Mutating a nanobody against N-alpha-acetyltransferase 60

The target is N-alpha-acetyltransferase 60 from Mycenaceae: MAEKFALRPMHSHDIPAVLELHAILLPVSYSPSFFLHLLIQPTRICLIAAHEHSNRDSRPVAFISAVVHPEQRIEILTLGVLPTFRQHRLATRLVYAAIDALTGAMPATVDVFAQVSASNVPATSFYKHMGLHPSTVVIRDMFRTLPCGSRDAYIVSGRIQPPDGPDK

The starting nanobody, numbered sequentially like the target: QVQLQESGGGLVQPGGSLRLSCAASGSSSNFYLMGWYRQDPGKGRELVALININGNTLYAGSVKGRFTISRDNAKNTVYLEMSSLKPEDTAVYYCNAEDGFSGAPGIEFWGQGTQVTVSS

All structures and binding outcomes here are computed predictions, not measurements.

With the starting nanobody as our template, is there any binding benefit from Phe101Met in CDR3?

Result: No predicted benefit, no harm. Neither the template nor the mutant docks convincingly, so we have no contacts for comparing the ring with the flexible chain. The template stays.

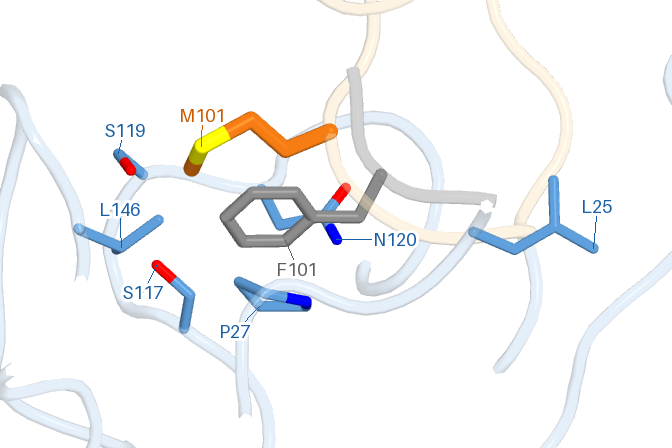
Phe101Met near target Pro27, Asn120 and Leu146, with the old side chain gray, the new one orange and target residues blue. These views use one predicted model apiece and draw its polar contacts as dashes; the discussion ignores those that don't recur across predictions.

Tell me, does Gly100Leu, next door, affect how the nanobody binds?

Result: It doesn't appear to, in the model. Adding a hydrophobic side chain leaves the placement uncertain, and we keep glycine.

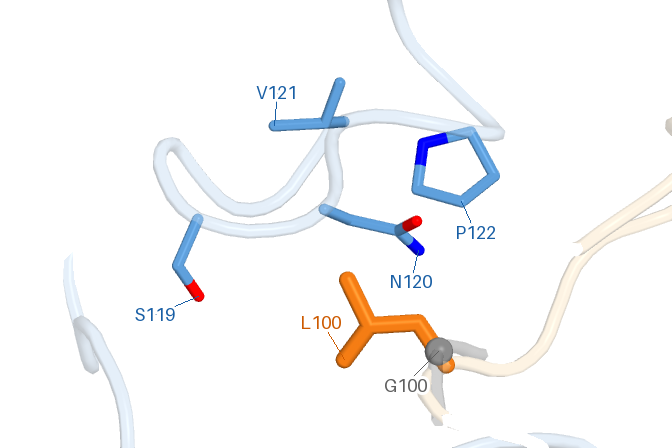
Gly100Leu with target Asn120, Val121 and Pro122.

How would Leu58Ser, in CDR2, change engagement with the target?

Result: It weakens predicted engagement, so Leu58 stays. Losing hydrophobic surface may be the cost, but neither version has a reliable pose to check.

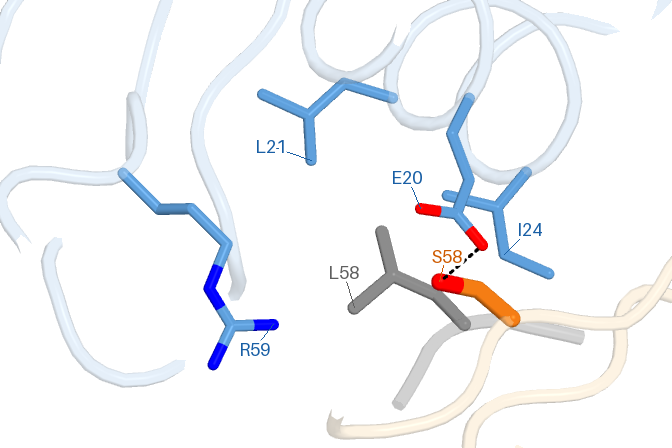
Leu58Ser with target Glu20, Ile24 and Arg59.

Would you say the CDR1 mutant Leu33Glu binds more tightly or more loosely than the template?

Result: More loosely, by prediction, and we discard it. A charge may be unwelcome here, though again we have no trustworthy contacts.

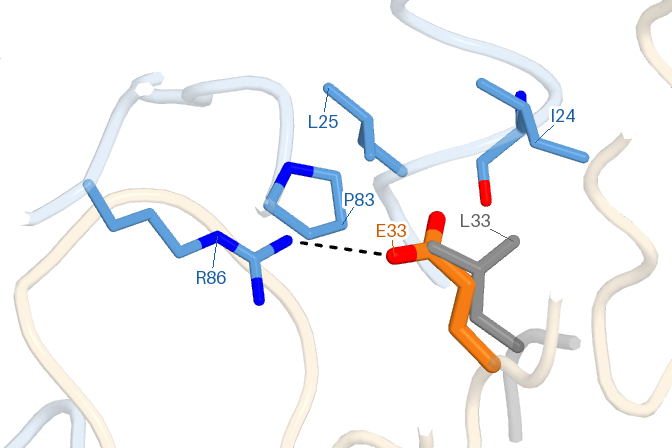
Leu33Glu with target Ile24, Pro83 and Arg86.

Should we expect Glu98Leu, in CDR3, to leave binding intact or change it?

Result: It leaves predicted binding intact. With or without the charge, the nanobody finds no definite position, and the template is unchanged.

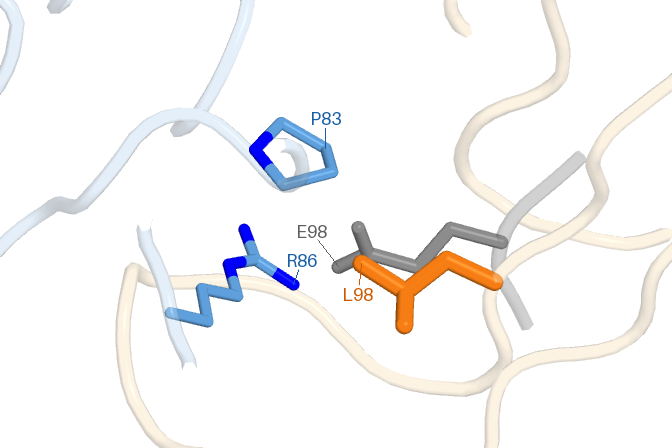
Glu98Leu with target Pro83 and Arg86.

Does Gly103Tyr, also in CDR3, hurt binding?

Result: No, it is predicted to help, and a credible pose emerges. The tyrosine lies against target Leu79, Gly80, Ala91, Ala123, Phe126 and Tyr127. A large ring suits this mostly hydrophobic pocket and probably anchors the loop as glycine cannot. This mutant becomes the template.

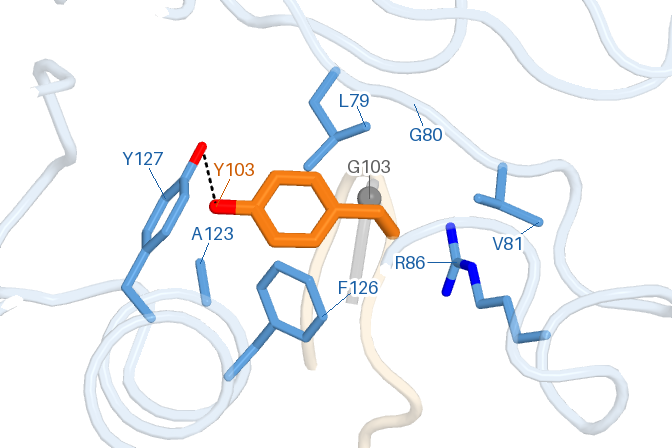
Gly103Tyr with target Leu79, Gly80, Phe126 and Tyr127.

Is there any binding benefit from Glu98Asp?

Result: Neither benefit nor harm is predicted. In the new template, Glu98 forms a salt bridge with target Arg86, and the shorter aspartate does too. Either acid seems to reach, so we keep Glu98.

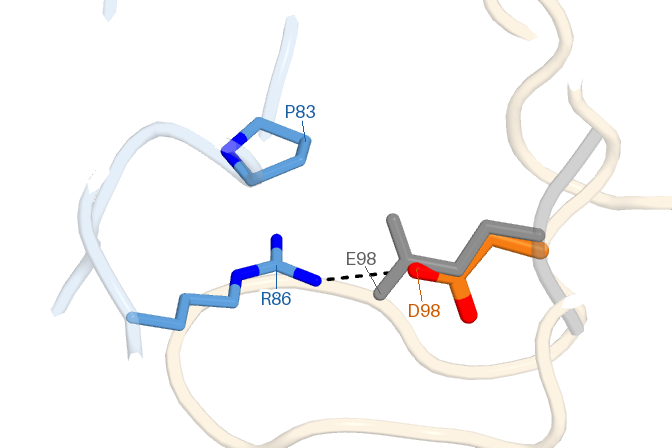
Glu98Asp with target Pro83 and Arg86.

Tell me whether Ile51Pro, in CDR2, affects binding.

Result: It seems to: predicted binding weakens sharply, and we reject it. Ile51 only grazes target Ile24, yet the mutant loses its defined pose. Proline restricts the backbone and lacks an amide hydrogen, so it may distort the strand supporting CDR2.

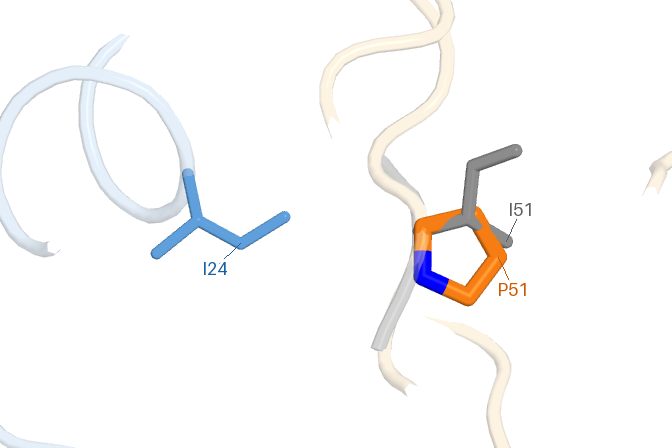
Ile51Pro with target Ile24.

How would Leu33Trp in CDR1, together with Asn54Ile in CDR2, change engagement?

Result: The pair greatly weakens predicted engagement and is dropped. In the template, Leu33 rests on target Ile24 and Pro83, while Asn54 just brushes Thr145 and Pro147. The mutant has no dependable placement. Tryptophan may be too bulky, but we cannot divide the blame between the mutations.

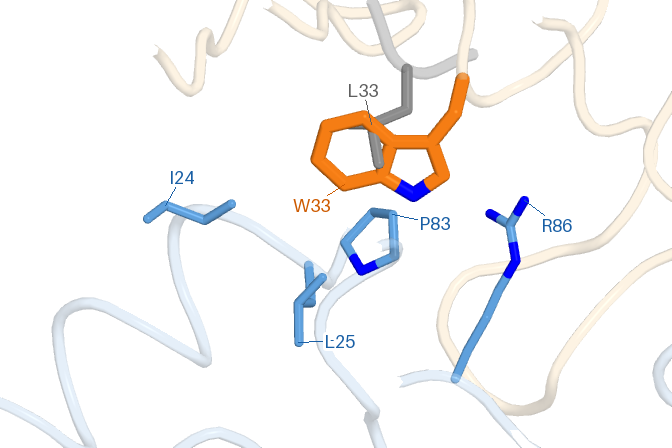
Leu33Trp with target Ile24, Leu25 and Pro83.

Does the CDR1 mutant Tyr32Phe bind more tightly or more loosely than the template?

Result: More tightly, the model says. Tyrosine sits against target Leu146, whereas phenylalanine meets Leu25, Leu26 and Pro27. Shedding the hydroxyl plausibly lets the ring settle into this nonpolar patch. Although the nanobody's Lys64 loses its salt bridge to target Glu20, the mutant becomes our template.

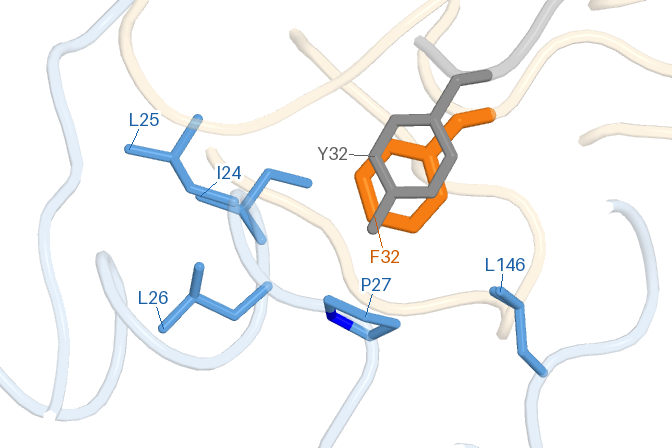
Tyr32Phe with target Leu25, Leu26, Pro27 and Leu146.

Should we expect Ser102Val, in CDR3, to preserve binding or change it?

Result: Change it, for the worse, according to the prediction. Ser102 uses its backbone to hydrogen-bond with target Arg86 and the backbone of Val81. Valine keeps the Arg86 bond and touches Pro122, but loses the Val81 bond.

Nearby, the nanobody's Pro105 gains contact with target Arg86 and Gln87, while Tyr103 leaves Val81 and Ala104 leaves Pro122. The branched side chain probably shifts the loop. Serine stays.

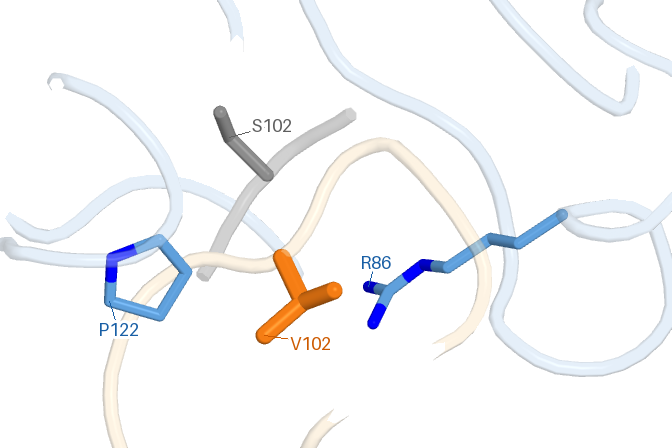
Ser102Val with target Arg86 and Pro122, the old binder laid onto the new pose.

Does Asn52Trp, in CDR2, hurt binding?

Result: Yes, it badly hurts predicted binding, so we keep Asn52. The asparagine nestles against target Ile24 and hydrogen-bonds to the backbone of Ala23 and Ile24. With tryptophan, no clear pose survives. Presumably a bulky ring cannot replace a small amide fitted so closely to the helix.

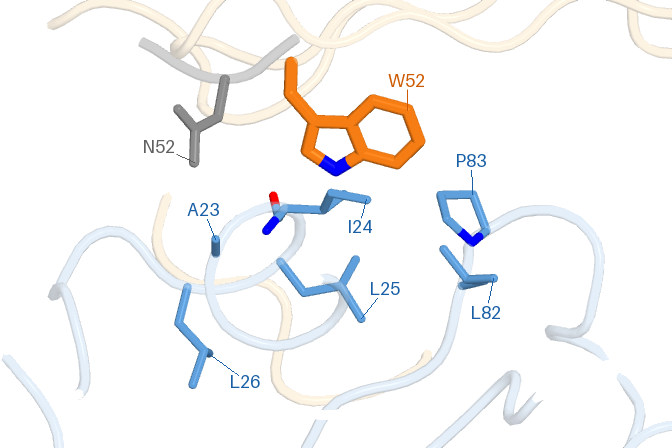
Asn52Trp with target Ala23, Ile24 and Leu25.

Any binding benefit from Gly100Phe, in CDR3?

Result: Yes, a predicted benefit, and we have a new template. Glycine hardly reaches target Asn120 and Pro122, while phenylalanine presses against Asn120. The added surface may outweigh a lost contact between the nanobody's Ile53 and target Pro147. Leucine made no difference here, but it was tried before the nanobody had a settled pose, so we cannot conclude that a ring is required.

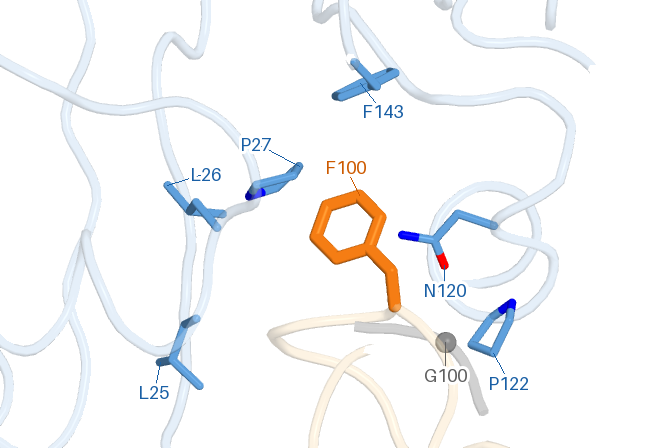
Gly100Phe with target Pro27, Asn120 and Pro122.

Tell me whether Leu33Phe, in CDR1, affects binding.

Result: It seems to: predicted binding falls steeply, and Leu33 stays. In this template leucine contacts target Ile24, and phenylalanine adds Leu25 and Pro83. But look at CDR2: although Asn56 gains contact with target Ile24, Leu58 loses it, and Tyr59 loses its backbone hydrogen bond to target Arg59.

The ring may wedge that part of the interface apart. Taken with the glutamate and tryptophan mutants, this suggests that position 33 needs a nonpolar side chain of modest size.

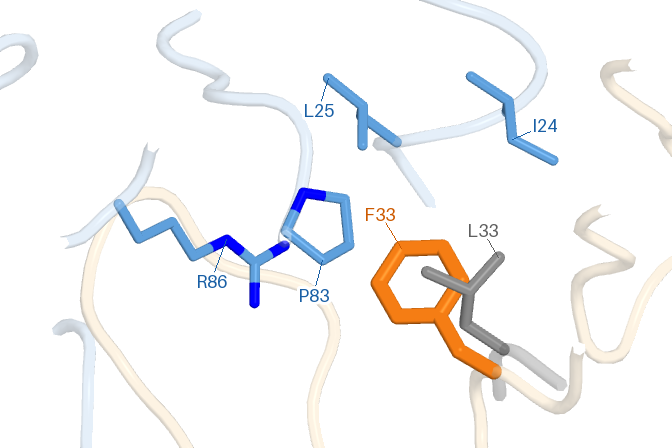
Leu33Phe with target Ile24, Leu25 and Pro83.

How would Tyr103Gly, in CDR3, change engagement?

Result: It drastically weakens predicted engagement. Here the tyrosine contacts target Leu79, Gly80, Val81, Ala123, Phe126 and Tyr127, and hydrogen-bonds to Tyr127. Glycine merely skims Val81 and Ala91.

The nanobody's Tyr59 also loses its bond to target Arg59, and new contacts from Asn56 to target Ile24 and from Glu98 to target Pro83 do not compensate. The later gains apparently cannot replace this anchor, so Tyr103 stays.

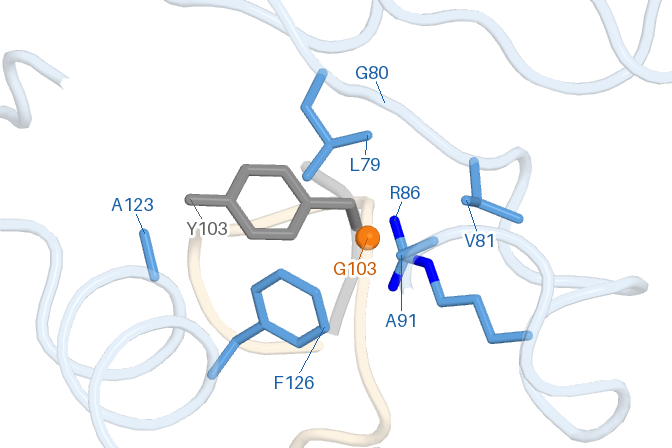
Tyr103Gly with target Leu79, Val81, Ala123 and Phe126.

With both Ile53Val and Leu58Trp in CDR2, does the nanobody bind more tightly or more loosely than the template?

Result: More tightly, as modelled, and both mutations are carried forward. Ile53 scarcely touches target Thr145, whereas valine sits on Pro147. Tryptophan keeps leucine's contacts with target Glu20, Ile24 and Arg59 and extends to Leu82. The pair prevails even though the nanobody's Lys64 now lies near the like-charged Arg59. Broader hydrophobic coverage would fit serine's poor showing at position 58, but neither mutation is tested alone.

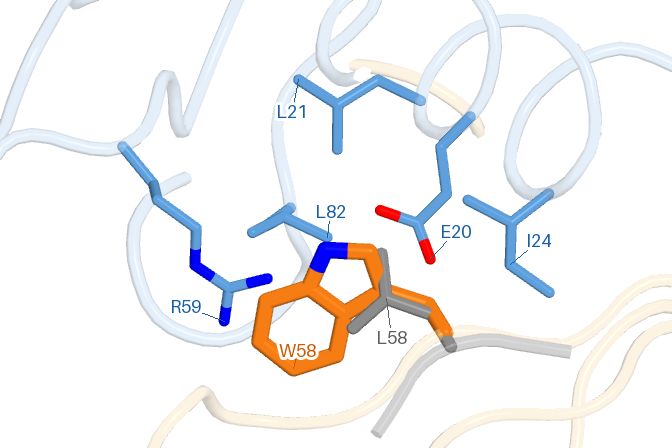
Leu58Trp with target Glu20, Ile24, Arg59 and Leu82.

The best design overall therefore carries Tyr32Phe, Ile53Val, Leu58Trp, Gly100Phe and Gly103Tyr. It is predicted to bind far better than the starting nanobody, through a confidently modelled interface.

Its sequence is: QVQLQESGGGLVQPGGSLRLSCAASGSSSNFFLMGWYRQDPGKGRELVALINVNGNTWYAGSVKGRFTISRDNAKNTVYLEMSSLKPEDTAVYYCNAEDFFSYAPGIEFWGQGTQVTVSS

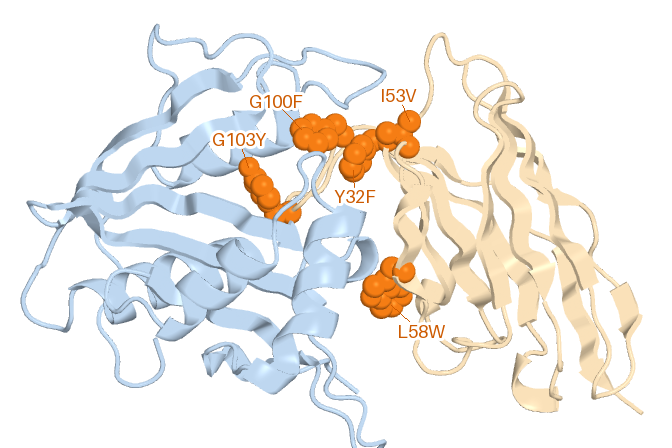
The final complex, with the target pale blue, the nanobody pale orange and mutated side chains as orange spheres.

So what does this target want from a binder? Above all, the predictions favor a large aromatic anchor, Tyr103, in the pocket by target Leu79, Phe126 and Tyr127. They also favor hydrophobic cover around it: Phe32 on the target's Leu25 to Pro27 stretch, Phe100 on Pro27 and Asn120, and Trp58, supported only in combination with Val53, across Ile24 and Leu82.

Elsewhere they favor compact residues: Leu33 against target Ile24, Asn52 bonding to the helix backbone, and Ser102 pairing with the backbone of Val81. Either acid at position 98 can meet target Arg86. They disfavor charge or rings at 33, proline at 51, tryptophan at 52, serine at 58, valine at 102 and glycine at 103. Added bulk seems to pay only where the target leaves room for it.